The target was glutaredoxin-related protein: MIKIYGMRTCPDCTFVDEQVVNDSRFEVIDIGEHVRNLKAFLKLRDNNPVFDDAKRHGYAGIPCFVLEDGRVTLSPEEVGLQSRDEKAPSCRLDGKGC

The starting nanobody, numbered sequentially along its chain, was: EVQLVESGGGLVQPGGSLRLSCAASGRLSGILLMAWYRQAPGKGRELVAGIYFNGETDYADSVKGRFTISRDNAKNTLYLQMNSLRPEDTAVYYCAALILRRSSGPSGKPSLTYYWGQGTLVTVSS

The two are predicted to dock like this:
């Protein structure tokens, strides 16, 4: 199951969350609802170089995707989803949208 | 902007006590964590104690049972009660606030930023 760390108040996060409604391949994790989720996200952010650019600019680095093998990406496209500011169709994990 | 101003540092003998205060002002919405960090000379900055948005607290193992973090939401003030002080507690202590902003700057992306005070020196002489 791919974990999506984000917050309800983040438009990029809600855009992604809408794409995975009723999709059992994904688990949406809100870092503002439970301290457990915040702690888990901060560990990812502090220990993964994928966040280096976000941290340099002061950005939270959400939405964040953790794949089943433990790989971390900030790109919805790497898990077959679209970014909020995507202007052209992108490939999804299920092949739709190419 | 957020301003954090620490006070209460000083020189104390081993076994003594100090209480640090951190007055917070400015745009205080969005705080996820308020914390005390410390930095001894020649060492990195380390977490001492934190209090999260739901009131849950965490402590470094080295200070558990000796230090107590608390905050007064009405006064926007964070405290660290330090008891049974040891020479290895000597450091500059920093107040920090981790703040999530929903949308800032031209990108519209949320930010997650630590704000820091100037630090207050605690010296425990042996």
């Amino acid at each position: 199951m791919i974990k999506i760390y984000g917050m309800r108040t983040c438009p990029d996060c809600t855009f992604v969350d809408e794409q995975v409604v009723n999709d059992s391949r994904f688990e949406v994790i809100d870092i503002g609802e439970h301290v457990r989720n915040l702690k888990a996200f901060l560990k990812l952010r502090d220990n993964n170089p994928v966040f280096d650019d976000a941290k340099r600019h002061g950005y939270a680095g959400i939405p964040c995707f953790v794949l089943e093998d433990g790989r971390v990406t900030l790109s919805p496209e790497e898990v077959g989803l679209q970014s909020r500011d995507e202007k052209a169709p992108s490939c999804r994990l299920d092949g739709k949208g190419c | 902007e957020v301003q954090l101003v620490e006070s209460g540092g000083g020189l104390v003998q081993p076994g003594g006590s100090l209480r640090l205060s951190c007055a917070a002002s400015g745009r205080l919405s969005g705080i996820l964590l308020m914390a005390w960090y410390r930095q001894a000379p020649g060492k990195g900055r380390e977490l001492v104690a934190g209090i999260y948005f739901n009131g849950e607290t965490d402590y470094a193992d080295s200070v558990k049972g000796r230090f107590t973090i608390s905050r007064d939401n009405a006064k926007n003030t964070l405290y660290l009660q330090m008891n049974s002080l040891r020479p290895e507690d000597t450091a500059v202590y920093y107040c920090a606030a981790l703040i999530l902003r929903r949308s800032s700057g031209p990108s519209g992306k949320p930010s997650l930023t630590y704000y820091w005070g100037q630090g207050t020196l605690v010296t425990v002489s042996s």

All structures and binding effects here, however plausible, were computed rather than measured.

## Step 1: Positions 53, 54, 102 and 112

Relative to the starting baseline, a binder with aspartate in place of Phe53, tryptophan in place of Asn54, serine in place of Arg102 and asparagine in place of Leu112 was predicted to form the complex far less readily. The original residues had touched target Gly32, Val35, Leu38, Thr9, Arg45 and Ala60. The variant could not be placed reliably, so lost hydrophobic contact was only a possible cause.

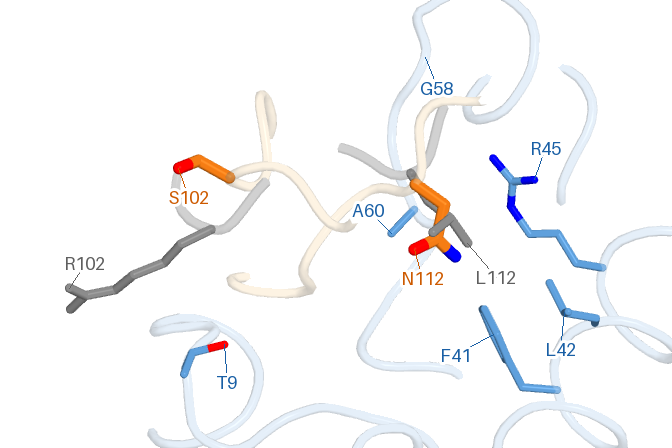
Asparagine in place of Leu112 and serine in place of Arg102, overlaid on the baseline pose near target Thr9 and Arg45, with old side chains gray, new ones orange and target residues blue. These views use one predicted model apiece and draw its polar contacts as dashes; the text goes by what most predictions agree on, which may be fewer bonds.

## Step 2: Position 52

The variant with glutamine in place of Tyr52 was expected to bind far less tightly than the baseline. This CDR2 tyrosine had rested against Val35, Leu38 and Lys39 on a target helix. Glutamine gave no dependable pose, perhaps because it lacked the broad ring to cover them.

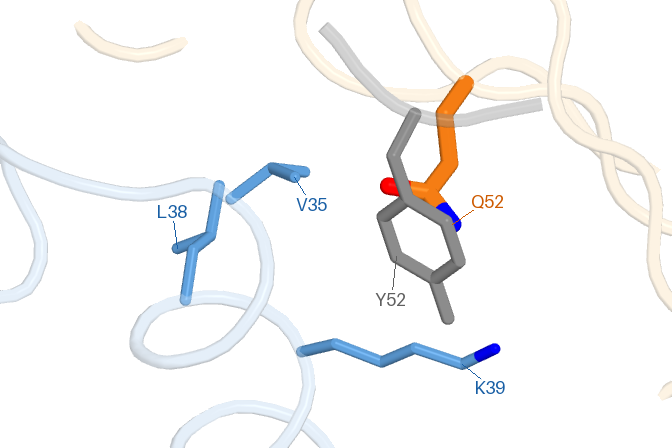
Glutamine in place of Tyr52, with target Val35, Leu38 and Lys39.

## Step 3: Position 52

Aspartate in place of Tyr52 sharply lowered predicted affinity. Although target Lys39 offered a positive charge, no convincing complex emerged. A short carboxylate probably made a poor neighbor for hydrophobic target Val35 and Leu38.

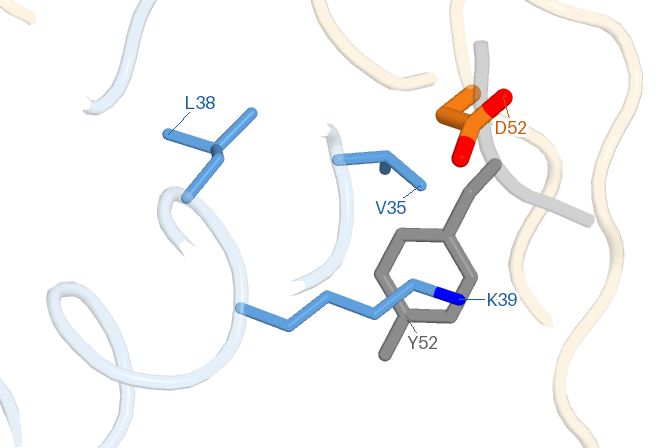
Aspartate in place of Tyr52, with target Val35, Leu38 and Lys39.

## Step 4: Position 58

Glutamate in place of Asp58 registered as roughly neutral for predicted affinity. Both acids formed a salt bridge with target Lys39, whose flexibility presumably accommodated the extra length. The baseline kept aspartate.

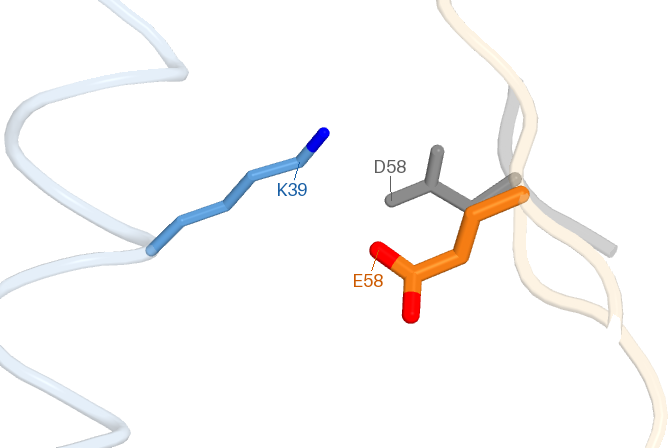
Glutamate in place of Asp58, with target Lys39.

## Step 5: Position 53

Bearing leucine in place of Phe53, the binder was predicted to bind less strongly. Phenylalanine had lain against target Gly32, Val35 and Leu38, whereas the variant's placement was uncertain. Leucine is also hydrophobic, suggesting that the ring's size or flatness mattered.

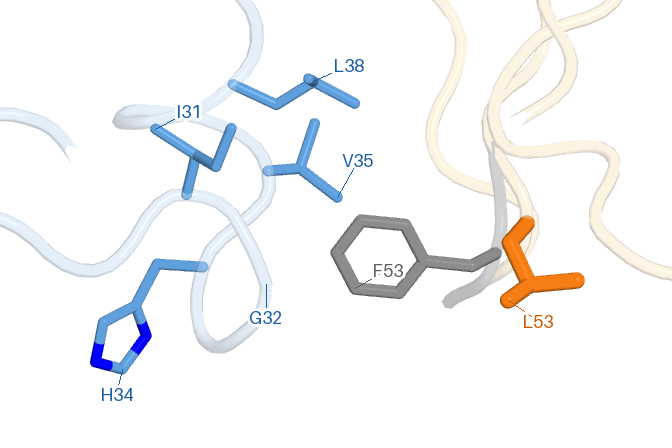
Leucine in place of Phe53, with target Gly32, Val35 and Leu38.

## Step 6: Positions 100, 102 and 112

When the baseline received arginine in place of Leu100, lysine in place of Arg102 and valine in place of Leu112, modelled binding declined steeply. In CDR3, Leu100 had contacted target Met7, Arg102 target Thr9, and Leu112 target Arg45 and Ala60. Charge beside methionine or valine's shorter reach may have hurt, but no trustworthy structure was available to tell.

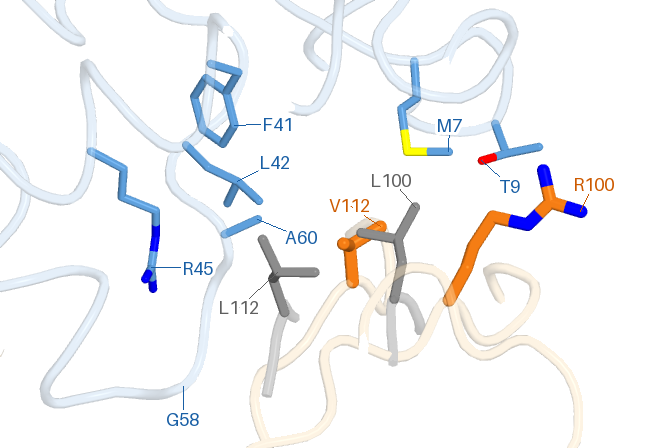
Valine in place of Leu112 and arginine in place of Leu100, with target Met7, Arg45 and Ala60.

## Step 7: Positions 53, 58 and 112

Relative to the baseline, asparagine in place of Phe53, arginine in place of Asp58 and tryptophan in place of Leu112 were together predicted to strongly disfavor complex formation. The new contacts were unresolved. Possible causes included losing the phenyl ring, crowding at position 112, and replacing target Lys39's acidic partner with a like charge.

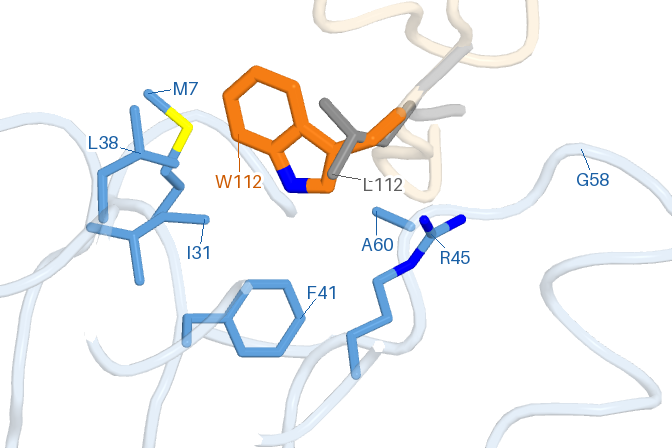
Tryptophan in place of Leu112, overlaid on the baseline pose near target Phe41, Arg45 and Ala60.

## Step 8: Position 111

The variant with leucine in place of Ser111 was expected to bind more tightly, and became the baseline. Serine had only grazed the target loop of Gly58, Tyr59 and Ala60. Leucine settled against the first two, plausibly because its larger nonpolar surface suited the tyrosine ring. Binder Pro110 also gained contact with target Ala60, while binder Arg102 left target Thr9.

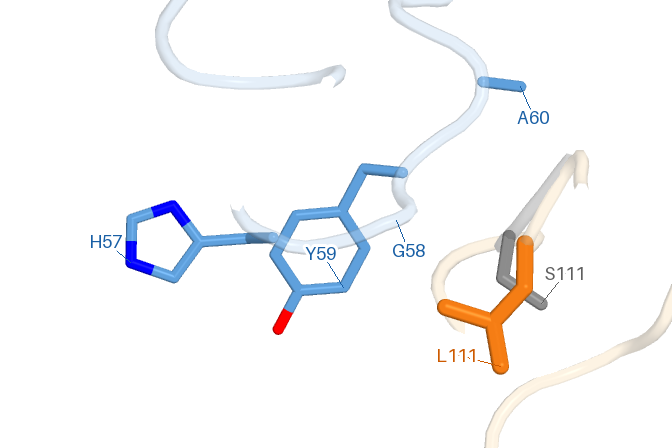
Leucine in place of Ser111, with target Gly58, Tyr59 and Ala60.

## Step 9: Positions 102, 110 and 114

Proline in place of Arg102, methionine in place of Pro110 and aspartate in place of Tyr114 together raised predicted affinity, and all were carried forward. Like the proline it replaced, Met110 touched target Cys10 and Ile62 and made a backbone hydrogen bond with target Ala60, though it no longer packed against that alanine. Positions 102 and 114 had no consistent target contact before or after, so the contacts did not explain the gain.

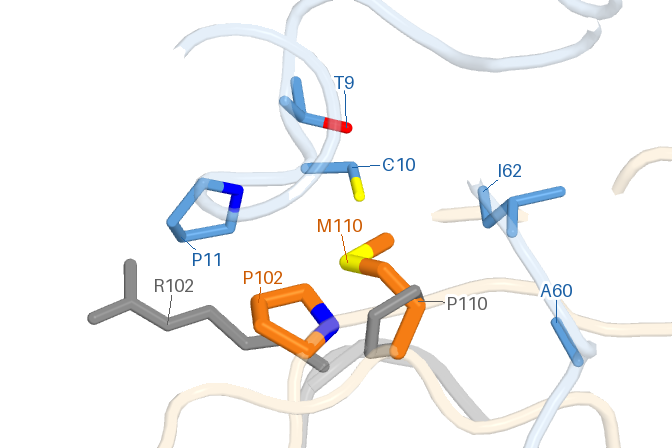
Methionine in place of Pro110 and proline in place of Arg102, with target Thr9, Cys10, Ala60 and Ile62.

## Step 10: Positions 53, 100, 107 and 112

The combination of tyrosine in place of Phe53, histidine in place of Leu100, tryptophan in place of Ser107 and glutamine in place of Leu112 registered as a large predicted affinity loss. Binder Ser107 had hydrogen-bonded through its backbone to target Arg84, and the others had met hydrophobic target residues including Leu38, Met7 and Ala60. Added bulk or polarity may have interfered, though the variant found no clear binding position.

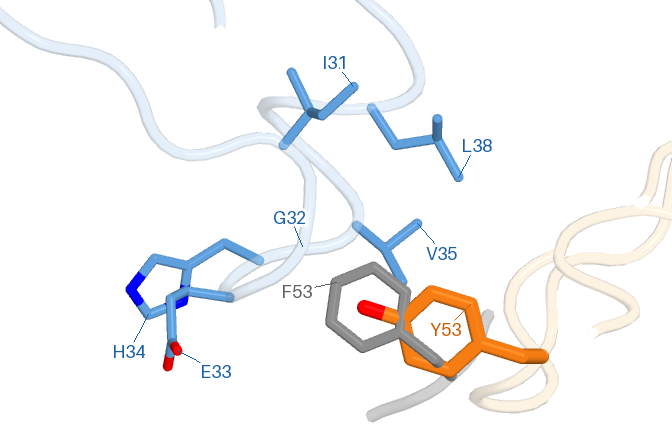
Tyrosine in place of Phe53, with target Gly32, Val35 and Leu38.

## Step 11: Positions 53, 56 and 112

Bearing leucine in place of Phe53, aspartate in place of Glu56 and arginine in place of Leu112, the binder was predicted to bind far more weakly. Its pose was unreliable, and Leu53 had already fared worse alone. The shorter acid might also have missed Glu56's partners, target Val35 and Lys39, while arginine might have repelled target Arg45.

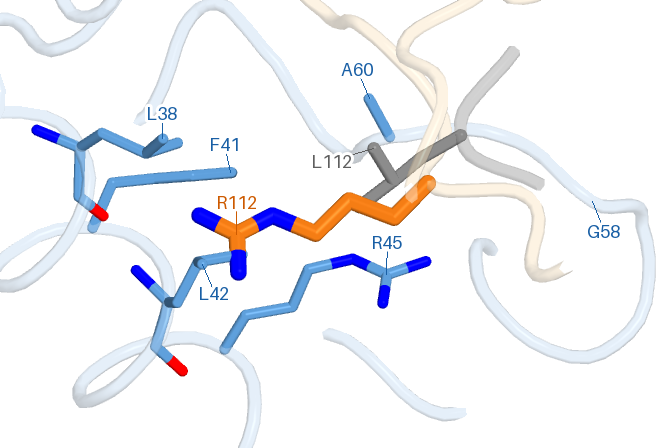
Arginine in place of Leu112, overlaid on the baseline pose near target Leu42, Arg45 and Ala60.

## Step 12: Positions 33, 102, 108 and 113

When the baseline received isoleucine in place of Leu33, arginine in place of Pro102, glutamine in place of Gly108 and arginine in place of Thr113, modelled binding improved, and all four were kept. Ile33 in CDR1 reached target Leu38, whereas leucine had made no lasting contact. The restored Arg102 hydrogen-bonded to the backbone of target Thr9, and both it and Gln108 leaned on target Pro11, which glycine had merely brushed.

Binder Arg113, like the threonine, had no regular target partner, and binder Tyr52 lost contact with target Leu38. Fuller coverage around Pro11 plausibly helped, but no substitution could be credited alone.

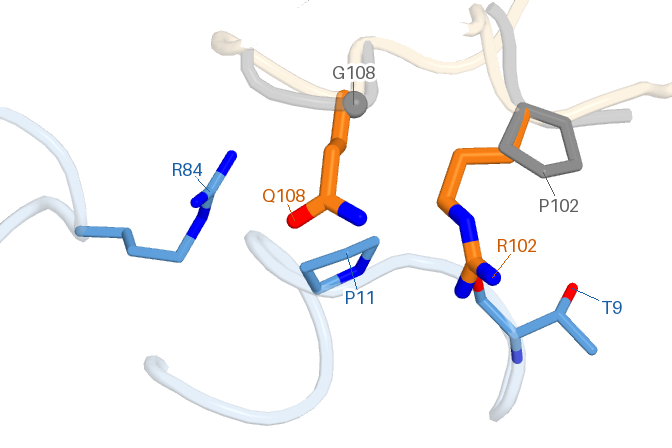
Glutamine in place of Gly108 and arginine in place of Pro102, with target Thr9, Pro11 and Arg84.

## Step 13: Positions 33, 100 and 112

Relative to the baseline, valine in place of Ile33, isoleucine in place of Leu100 and aspartate in place of Leu112 were predicted to greatly disfavor complex formation. Val33 scarcely reached target Leu38, which binder Tyr52 regained. Ile100 kept target Met7 and added target Ala60, while Asp112 retained leucine's contacts and formed a salt bridge with target Arg45. These contacts explained the loss poorly, although stripping water from a carboxylate may have cost more than the bridge repaid.

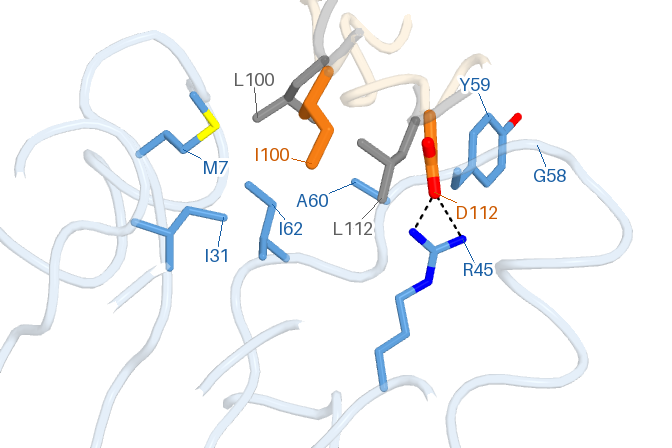
Aspartate in place of Leu112 and isoleucine in place of Leu100, with target Met7, Arg45 and Ala60.

## Step 14: Position 33

The variant with asparagine in place of Ile33 was expected to bind less tightly than the baseline. Asparagine only skimmed target Leu38, binder Leu32 lost that same partner, and binder Lys109 lost its salt bridge with target Asp85. New contacts from CDR3 to target Met7, Ile31 and Gly58 apparently did not compensate, suggesting that Leu38 preferred a well-fitting nonpolar neighbor.

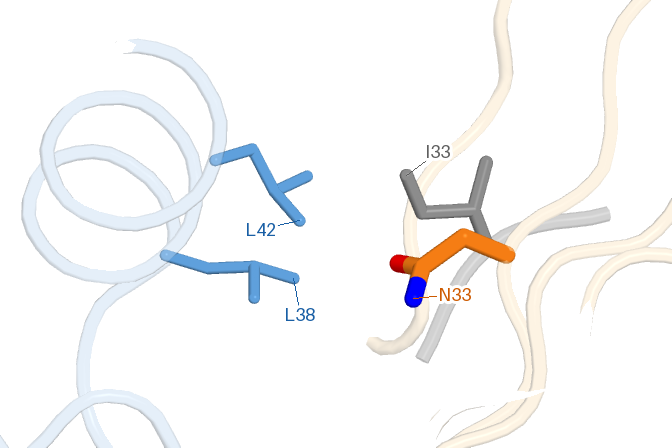
Asparagine in place of Ile33, with target Leu38 and Leu42.

## Step 15: Positions 54, 107 and 110

Tryptophan in place of Asn54, aspartate in place of Ser107 and tryptophan in place of Met110 together lowered predicted affinity greatly. Asn54 had met target Val35, Ser107 target Arg84, and Met110 target Thr9, Cys10 and Ile62. The bulky indole rings may not have fitted, but without a credible pose the cause remained open.

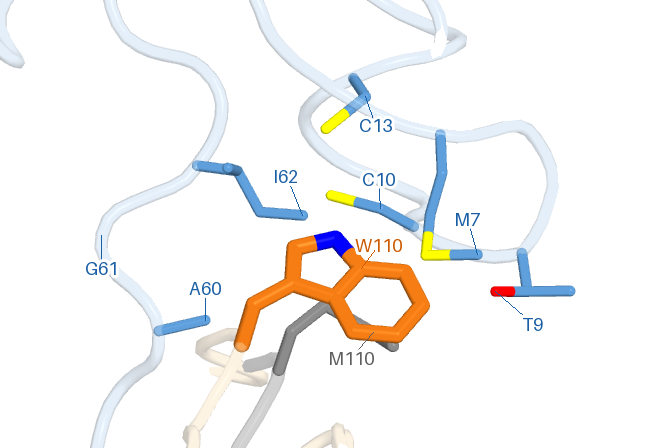
Tryptophan in place of Met110, overlaid on the baseline pose near target Thr9, Cys10 and Ile62.

## Step 16: Position 52

Histidine in place of Tyr52 registered as a large loss of computed affinity. It preserved tyrosine's contact with target Val35 but lost that with target Lys39. As with glutamine and aspartate, a smaller polar side chain seemed unable to cover this helix adequately.

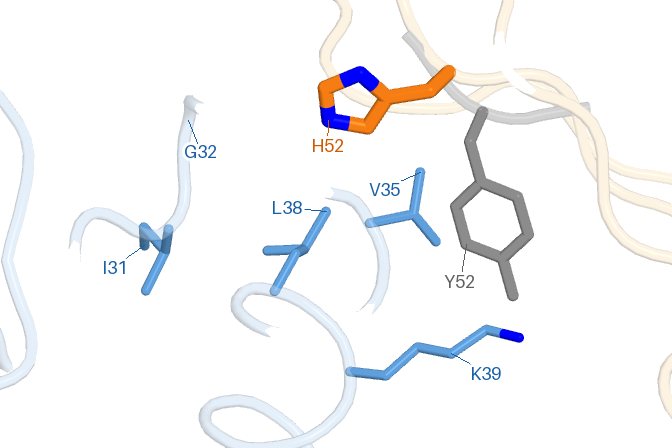
Histidine in place of Tyr52, with target Val35, Leu38 and Lys39.

## Step 17: Position 108

Bearing tryptophan in place of Gln108, the binder was predicted to bind much less strongly. Glutamine had sat against target Pro11, whereas tryptophan made only glancing contact with it and target Arg84. Glycine had done likewise, so the site may have needed both reach and a slender, flexible shape.

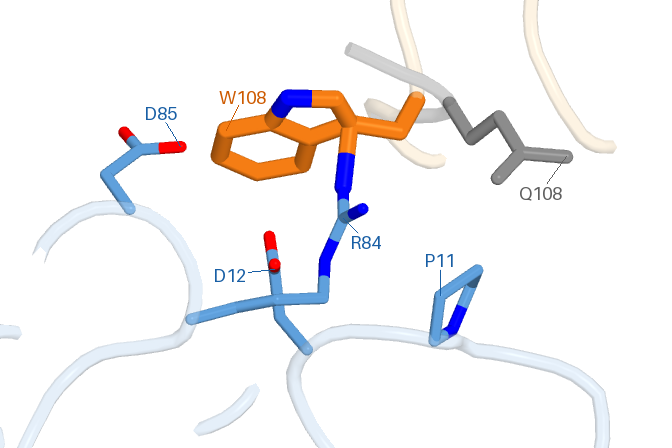
Tryptophan in place of Gln108, with target Pro11 and Arg84.

## The final design

The step 12 design was the best overall, with far better predicted binding than the start. It carried the new residues Ile33, Gln108, Met110, Leu111, Arg113 and Asp114.

Its sequence was: EVQLVESGGGLVQPGGSLRLSCAASGRLSGILIMAWYRQAPGKGRELVAGIYFNGETDYADSVKGRFTISRDNAKNTLYLQMNSLRPEDTAVYYCAALILRRSSGPSQKMLLRDYWGQGTLVTVSS

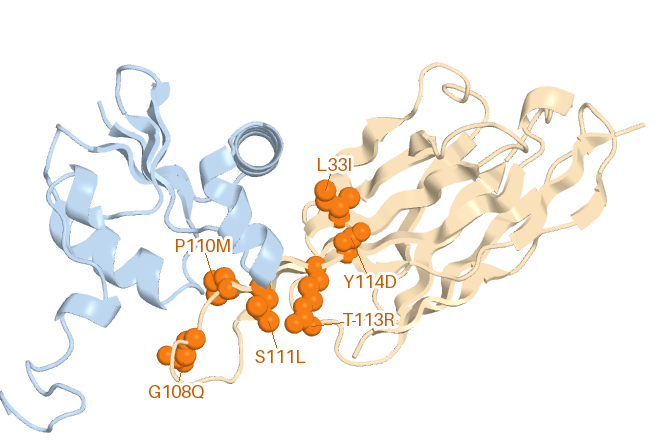
The final complex, with the target pale blue, the binder pale orange and side chains that differ from the start as orange spheres.

Against the target helix bearing Val35, Leu38 and Lys39, the predictions favored aromatic Tyr52 and Phe53 on the binder, nonpolar Ile33, and either acid at position 58. Around target Thr9 and Pro11, they favored slender Gln108, accompanied by Arg102. Along target Gly58 to Ile62, they favored hydrophobic Leu111, flanked by Met110 and Leu112, which made backbone hydrogen bonds to that loop. Binder Leu100 covered target Met7.

The predictions argued against smaller or more polar replacements for Tyr52 and Phe53, asparagine at binder position 33, and tryptophan at 108. Every variant that replaced Leu100 or Leu112 also fared far worse, though the evidence for these leucines, as for Arg102 and Met110, came only from combined substitutions.